User: The target is a DinB-like domain-containing protein from a Phycisphaerae bacterium.

Target sequence: MDPSTLAQTVRYTEGLFTRFLEGFDEASRARQAPDLPNHPIWLLGHCGFSMNRVAAEFDGAPIAGDYYIEGDGSSGTPALFDITSIRIRSIPHDDPNLYPSLETGRACFHDAIERLANAAANSTRDWLQQEIDMHGTLLTRGDQVIRLCFHNGYHAGQLGDLRRAIGLPRVIA

Starting binder: MSEVDKVKRKIRFIYENHLLSKKEKEYIEDQLELIDELAKDNPYDPEVVKKAKEIYQEIIDKLLNEDFF

A model of the two together, with the target as the first chain:
Amino acid sequence: MDPSTLAQTVRYTEGLFTRFLEGFDEASRARQAPDLPNHPIWLLGHCGFSMNRVAAEFDGAPIAGDYYIEGDGSSGTPALFDITSIRIRSIPHDDPNLYPSLETGRACFHDAIERLANAAANSTRDWLQQEIDMHGTLLTRGDQVIRLCFHNGYHAGQLGDLRRAIGLPRVIA
Amino acid sequence: MSEVDKVKRKIRFIYENHLLSKKEKEYIEDQLELIDELAKDNPYDPEVVKKAKEIYQEIIDKLLNEDFF
């Protein structure tokens, strides 16, 4: 598995993901639809956090504190995600004031993309081939990065569904 | 607000605001009761605070520390 190809793949997902943000703005960043609770600002924070978690395993630095605070789920600010409110299985709040601005969410997601891509690019092939056991599933360190590329696409699809539900144009016809 | 209270608020947020099964909710309820028992005599005891934080991290590791979806 080639480190530079893996890094390129991570960066490629950013452009695809962010196309699905077209038509959302600061007023609509926490907008939901029936049975579609995952809103744009949550998705940016969630995907950004997920990439930071894996990147931290690669580069040994802490999860980026510039965008995150570990609070009680209601401690988000215009500049900071409360991790407890955007972690996997969390239910997004419909109050946009519990989340950062969309501008900050985009910056957070971009910086997570670059951190993960750089972590992959700086990896050795031996590191990428190292097997890990994740809850009974064997996968490699390289597979963790590949799964996050899919994860970005999966959540971009949730933006696509939300766009359709609220009458925004399709990104992919 | 005590450090134990801050930890319990984080745990309650998980309980109330995450997609959890009945068994997972019961597990969290049991952990909250354990924290209350540990803290009943002195919630400011550094060892009690440490144990409460370990319980919080165990909840994260068991229920929310997946690396995929």

Advisor: All the structures and binding outcomes here are computed predictions, with no measurements behind them.

User: The binder's last residue, Phe69, rests against the target's Phe150, His151 and Tyr154. Good or bad for binding: F69W?

Advisor: Neither, according to the prediction, so the starting binder remains the baseline. Trp69 lies against the same helical patch. The larger ring apparently fits but finds nothing extra to hold.

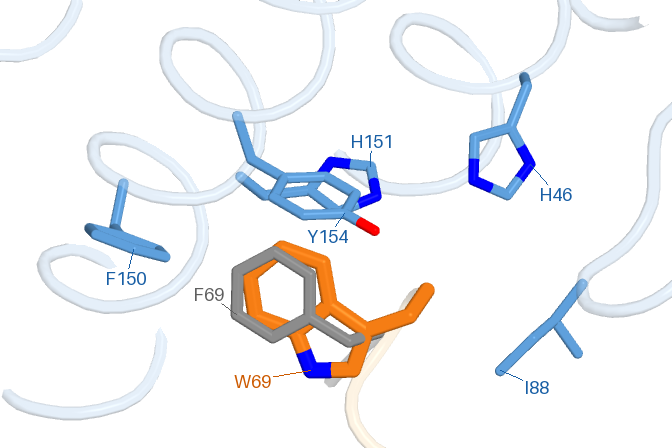
F69W near the target's Phe150, His151 and Tyr154, with the old side chain gray, the new one orange and target residues blue. Each close-up shows one of several predicted models, with close polar atoms joined by dashes; the description keeps to bonds found in a majority of the models.

User: Binder His18, in the loop after helix 1, leans on the target's Arg89 and Ser90. If H18Y were made, would binding suffer?

Advisor: No, binding is predicted to improve, and H18Y enters the baseline. Tyr18 keeps those contacts, reaches the target's Arg87 and hydrogen-bonds to the backbone of Thr84. A longer ring with a polar tip probably spans this target loop better, outweighing a lost contact between binder Phe68 and target Arg147.

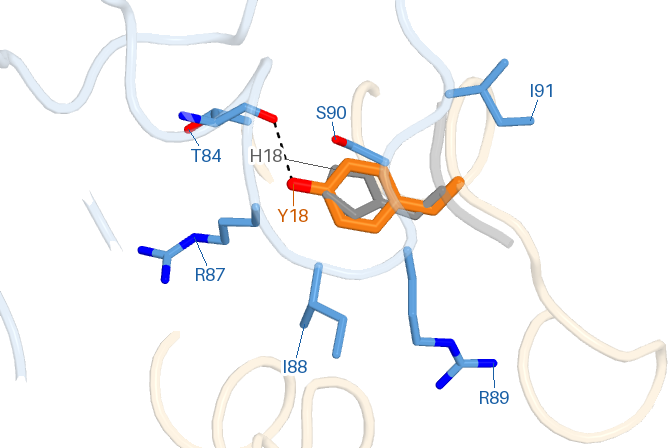
H18Y beside the target's Thr84, Arg87, Arg89 and Ser90.

User: Asp61, in binder helix 3, only grazes the target's His135. Is D61E a gain-of-affinity substitution?

Advisor: No, predicted affinity is about the same, and Asp61 stays. Glu61 hydrogen-bonds to His135 through its backbone, which needs no particular side chain, so the extra length seems to add little.

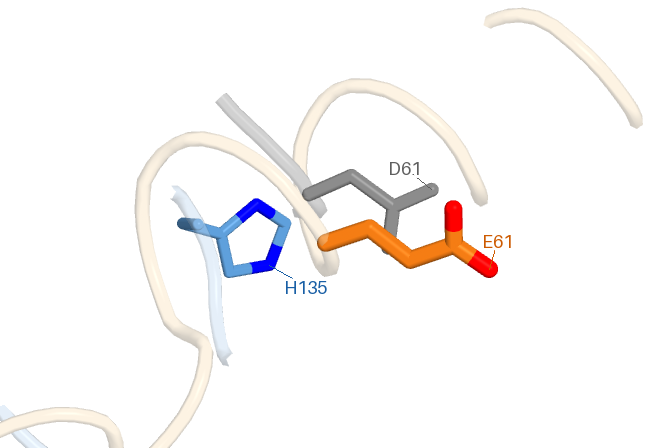
D61E with the target's His135.

User: Glu24, in binder helix 2, forms a salt bridge with the target's Arg89. I'm thinking about E24Q. Worth it?

Advisor: Probably not; binding is predicted to fall, so Glu24 stays. Gln24 hardly reaches Arg89, and binder Leu64 also loses touch with that arginine. Glutamine is similar in size but neutral, which suggests the negative charge is what matters.

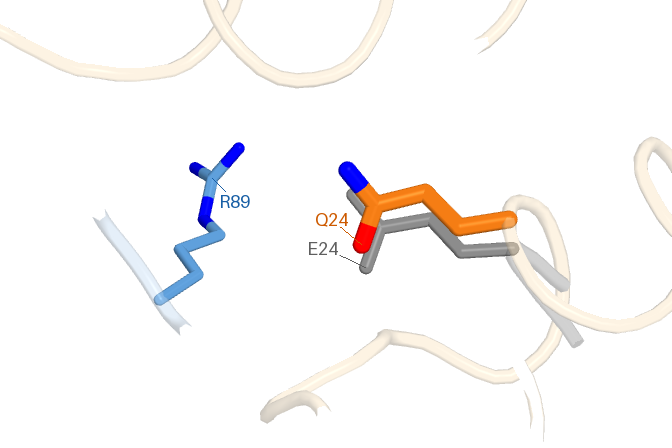
E24Q with the target's Arg89.

User: Binder Asn17 and Leu19 pair backbones with the target's Ile91 and Arg89 respectively, Tyr18 bonds to target Thr84, and Glu66 forms a salt bridge with target Arg53. True or false: N17K/Y18F/L19K/E66V strengthens binding.

Advisor: False; modelled binding weakens, and the baseline stands. Both lysines preserve the backbone pairing. Phe18 still covers the target loop but lacks the hydroxyl for Thr84, Val66 gives up the salt bridge, and binder Tyr56 stops leaning on target Glu70. The lost polar links are plausible causes, though this step cannot separate them.

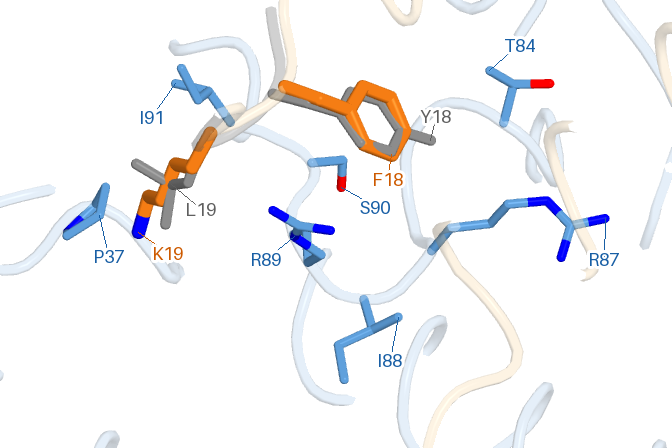
Y18F and L19K along the target's Thr84, Arg87, Arg89, Ser90 and Ile91.

User: Phe13, in binder helix 1, sits on the target's Asp72, Gly73 and Thr84. Good or bad for binding: F13Y?

Advisor: Good, the prediction says, and F13Y joins the baseline. Tyr13 keeps those contacts and also meets the target's Ser85. A hydroxyl may suit this polar surface, but no new hydrogen bond appears, and Phe13 touches Ser85 in the starting model too, so the explanation is tentative.

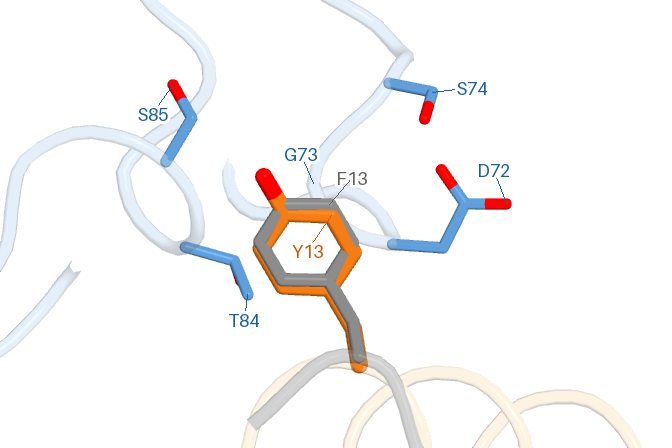
F13Y against the target's Asp72, Gly73, Thr84 and Ser85.

User: Binder Tyr13 now covers that patch, and Glu24 still pairs with the target's Arg89. If Y13F/E24Y were made, would binding suffer?

Advisor: Yes, binding is expected to suffer, so neither edit is kept. Phe13 loses the target's Ser85, and Tyr24 has no lasting contact. Binder Leu19 also drops a backbone hydrogen bond to Arg89, and some new contacts elsewhere apparently fail to compensate. Both edits may contribute, since the single edits at these positions favor Tyr13 and Glu24.

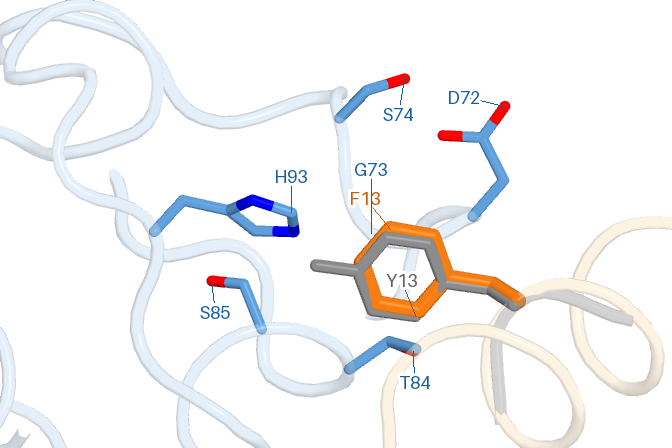
Y13F near the target's Asp72, Gly73, Thr84 and Ser85.

User: In this baseline, binder Phe69 still lies on the target's Phe150, His151 and Tyr154. Is F69W a gain-of-affinity substitution here?

Advisor: No, computed affinity is essentially unchanged, and Phe69 stays. This time Trp69 leaves the patch, and its backbone hydrogen-bonds to the target's His46. Such different placements with similar outcomes suggest a loosely held tail.

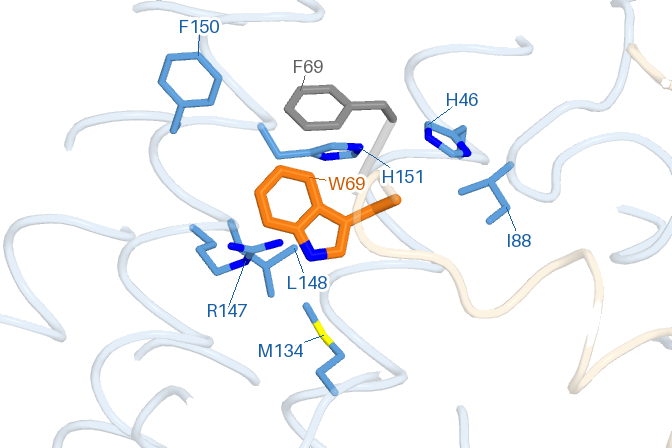
F69W near the target's His46, Phe150 and His151.

User: Binder Tyr18 spans the target loop from Thr84 to Ser90, and Tyr56 hydrogen-bonds to target Glu70 and Arg87. Binder Ser21 has no stable contact, and Glu66 brushes target Ile88 and His135. Is Y18H/S21T/Y56R/E66D worth trying?

Advisor: Probably not; weaker binding is predicted, and the baseline is unchanged. His18 retains the Thr84 bond but loses Arg87, while Arg56 and Thr21 make no lasting contact. Asp66 settles against Ile88 and His135, with a backbone bond to target Arg53, and binder Lys10 gains a salt bridge with Glu70. Binder Ile60 also leaves Arg87, so loss of support around that arginine is a plausible cause, though no edit is isolated.

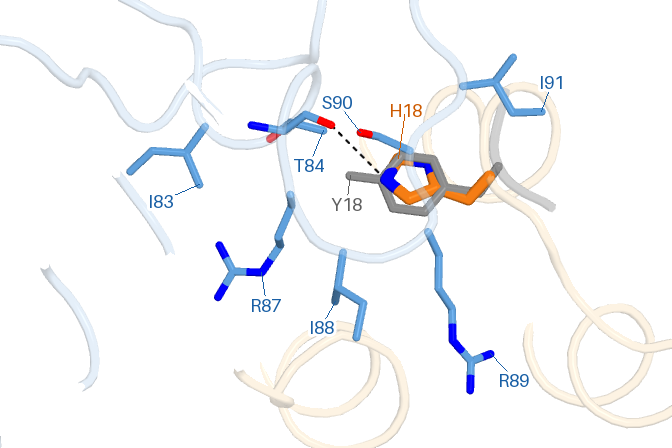
Y18H beside the target's Thr84, Arg87, Arg89 and Ser90.

User: Binder Tyr13 lies across the target's Asp72, Gly73, Thr84 and Ser85, and Ile60 in helix 3 presses on target Arg87. True or false: Y13T/I60T strengthens binding.

Advisor: False; predicted binding is much weaker, and both edits are dropped. The variant cannot be placed reliably on the target, so its contacts are unknown. Threonine is much smaller than tyrosine and more polar than isoleucine, so it may strip packing from both sites. It also favors helices poorly, and either edit could dominate.

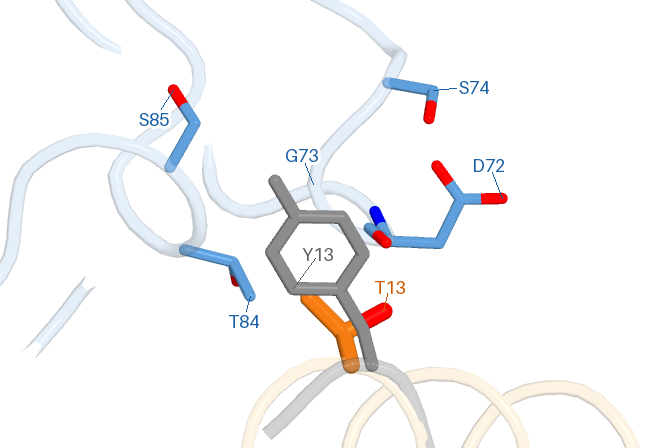
Y13T, with the variant laid onto the earlier design's pose, near the target's Asp72, Gly73, Thr84 and Ser85.

User: Binder Asp61 still just skims the target's His135. Good or bad for binding on this baseline: D61E?

Advisor: Neither, by the prediction, and it is not kept. Glu61 also only skims His135, while binder Leu64 slips off target Arg87. Position 61 seems too peripheral for the acid's length to matter.

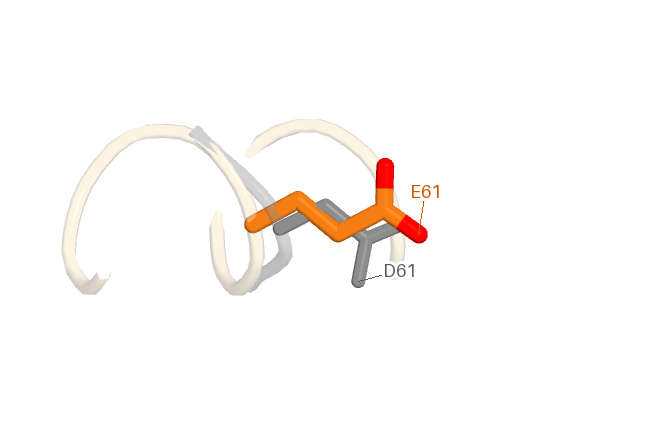
D61E, with no target residue close enough to be drawn.

User: Lys53, in binder helix 3, has no regular partner on the target. If K53R were made, would binding suffer?

Advisor: No, it is expected to hold steady, and Lys53 stays. The arginine finds no partner either. Exchanging positive side chains away from the interface probably changes little that the target encounters.

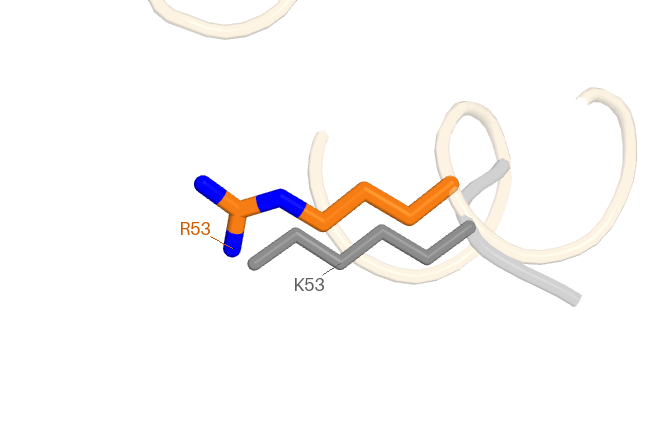
K53R, with no target residue near enough to show.

User: Binder loop residues Leu20 and Glu66 make only glancing contacts, the first with the target's Arg89 and the second with Ile88 and His135. Is L20F/E66R a gain-of-affinity pair?

Advisor: No, it reduces predicted affinity, so the baseline stands. Phe20 rests on Arg89 and Arg66 on His135, but binder Tyr56 and Leu64 both lose their hold on target Arg87. A positive charge may be unwelcome near this arginine-rich surface, though the bulkier Phe20 could equally be responsible.

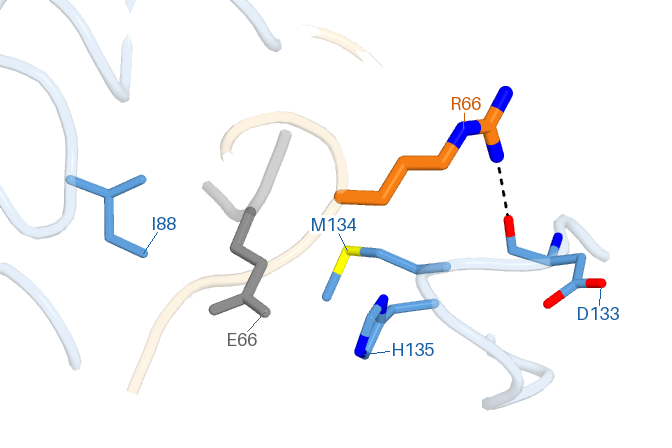
E66R near the target's Ile88, Met134 and His135.

User: Asn65, in the binder's tail, lies against the target's His135 and hydrogen-bonds to it through the backbone. What about N65S, is it worth it?

Advisor: Not for binding; no real change is expected, and Asn65 stays. Ser65 has only a faint contact with His135, and binder Leu64 comes off target Arg87. These contacts appear to contribute little.

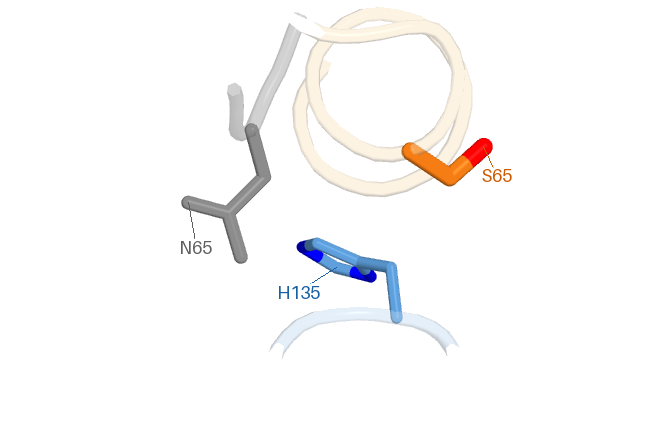
N65S near the target's His135, with the old binder laid onto the new pose.

User: Binder Leu19 and Leu63 both bond to the target's Arg89 through their backbones, and Leu19 also covers target Ile91. Binder Leu64 touches target Arg87 and Arg89, while Glu66 brushes Ile88 and His135. True or false: L19V/L63F/L64S/E66K strengthens binding.

Advisor: False; modelled binding falls sharply, and nothing is carried forward. No trustworthy bound arrangement emerges, so there are no new contacts to inspect. Reshaping several residues around Arg89 while reversing a nearby charge may disrupt the site, but the blame cannot be divided.

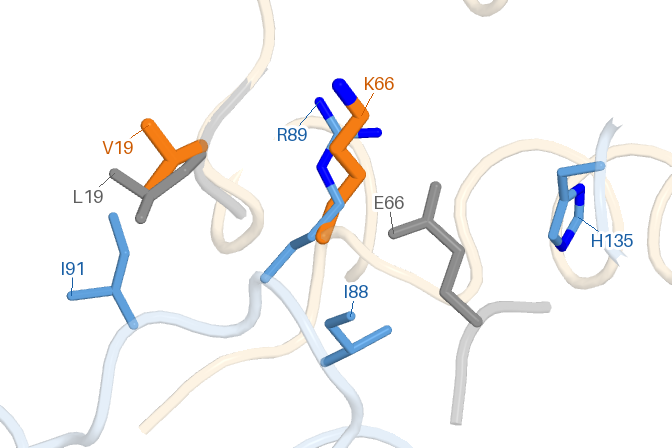
L19V and E66K, with the variant laid onto the earlier design's pose, near the target's Ile88, Arg89, Ile91 and His135.

User: Asn17, at the end of binder helix 1, pairs its backbone with the target's Ile91. Good or bad for binding: N17D?

Advisor: Neither in the prediction, so Asn17 remains. Asp17 keeps the pairing and adds packing and a hydrogen bond with the target's His93. That bond may only repay the cost of drawing a charged group away from water.

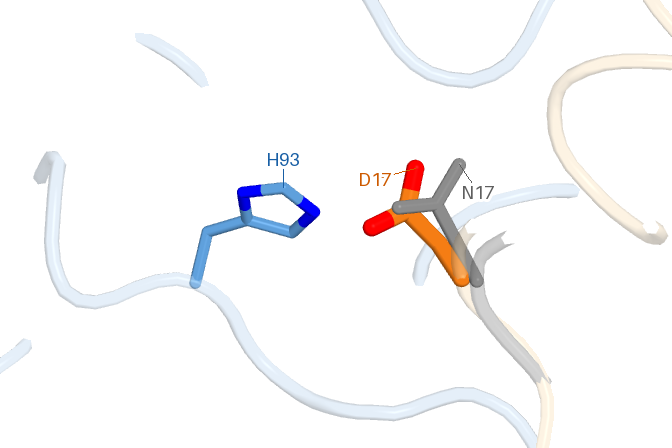
N17D with the target's His93.

User: Binder Leu19 holds the target's Arg89 by its backbone and rests on Ile91, while Phe68 in the tail touches target His151. If L19I/F68D were made, would binding suffer?

Advisor: No, binding is predicted to improve, and both edits enter the baseline. Ile19 reproduces leucine's contacts, and Asp68 forms a salt bridge with the target's Arg147. Binder Glu66 and Asp67 gain salt bridges with target Arg87 and Arg53 respectively, although Leu64 leaves Arg87. A more acidic tail among these arginines is the likelier explanation, but neither edit is tested alone.

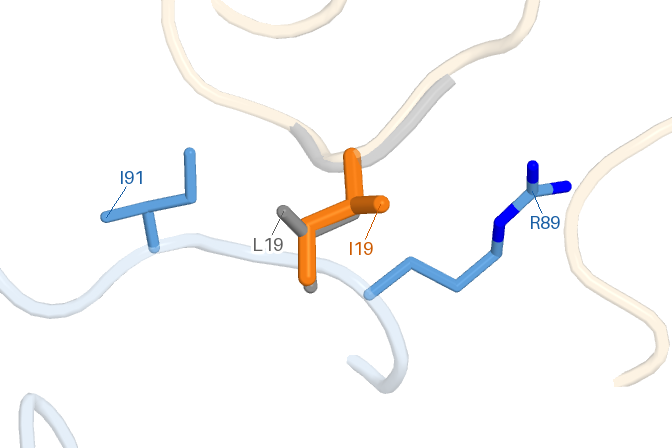
L19I beside the target's Arg89 and Ile91.

User: Binder Ile19 keeps that hold on the target's Arg89 and Ile91. Binder Ile60 leans on target Arg87, Leu64 leans on Arg89, and Asn42 has no consistent contact. Is I19R/N42Y/I60L/L64E a gain-of-affinity combination?

Advisor: Yes, predicted affinity improves, and the whole set joins the baseline. Arg19 retains the earlier contacts and adds hydrogen bonds to the target's Asn38 and the backbone of Ser90. Glu64 forms a salt bridge with target Arg53 and rests on His135. Leu60 stays on Arg87, Tyr42 finds no partner, and binder Phe69 gains target Tyr154, while Glu66 lets go of Arg53 and Arg87. The new polar links from Arg19 and Glu64 plausibly help, though the credit belongs to the set.

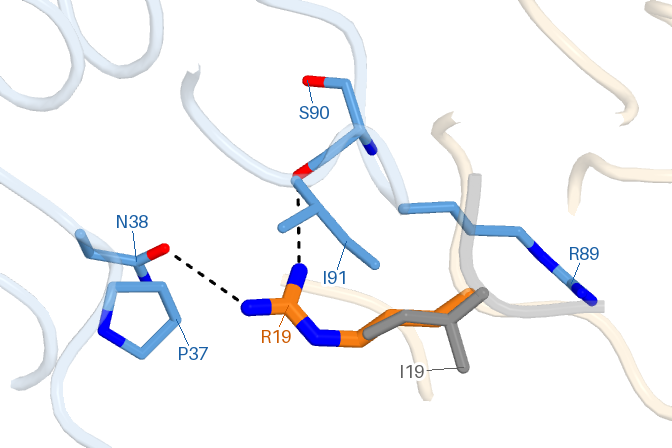
I19R among the target's Asn38, Arg89, Ser90 and Ile91.

User: Which design comes out best, and what does this target want?

Advisor: The best is that last baseline, carrying F13Y/H18Y/L19R/N42Y/I60L/L64E/F68D relative to the start. It has a confidently modelled interface and is predicted to bind far better than the starting binder.

Final binder: MSEVDKVKRKIRYIYENYRLSKKEKEYIEDQLELIDELAKDYPYDPEVVKKAKEIYQEILDKLENEDDF

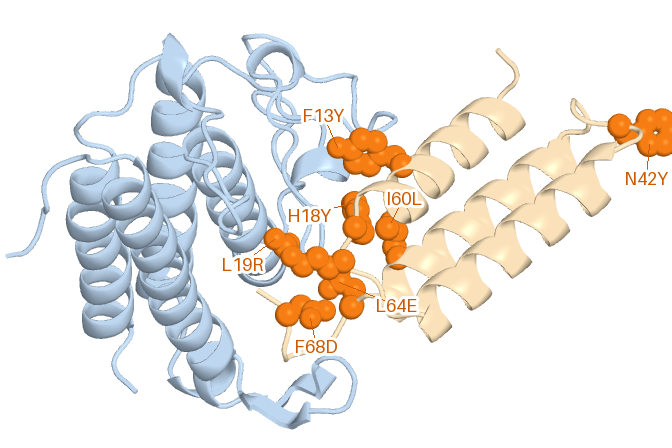
The whole final complex, with the target pale blue, the binder pale orange and side chains that differ from the start as orange spheres.

The predictions favor a binder that grips the target loop from Thr84 to Ile91. The clearest preferences, each supported by a single edit, are tyrosine at binder positions 13 and 18 and an acid at 24 to meet target Arg89. Binder positions 17 and 19 supply backbone hydrogen bonds that survive several side-chain changes, and arginine at 19 can also reach target Asn38.

The favored models keep binder Arg9 paired with target Asp72, Tyr56 bonded to target Glu70 and Arg87, a nonpolar isoleucine or leucine at 60 against Arg87, and Leu63 beside Arg89. They also have an acidic tail ending in an aromatic ring near the target's Phe150, His151 and Tyr154. Charge there may matter more than exact pairing, since binder Asp68 switches from target Arg147 to Arg89 in the final model.

The predictions argue against removing the charge at binder position 24. With less certainty, because the edits come in groups, they disfavor threonine at 13 and 60, losing Tyr56, a positive residue at 66, and replacing the leucines at 19, 63 and 64 with valine, phenylalanine and serine together. The single edits at binder positions 17, 53, 61, 65 and 69 offer no predicted gain.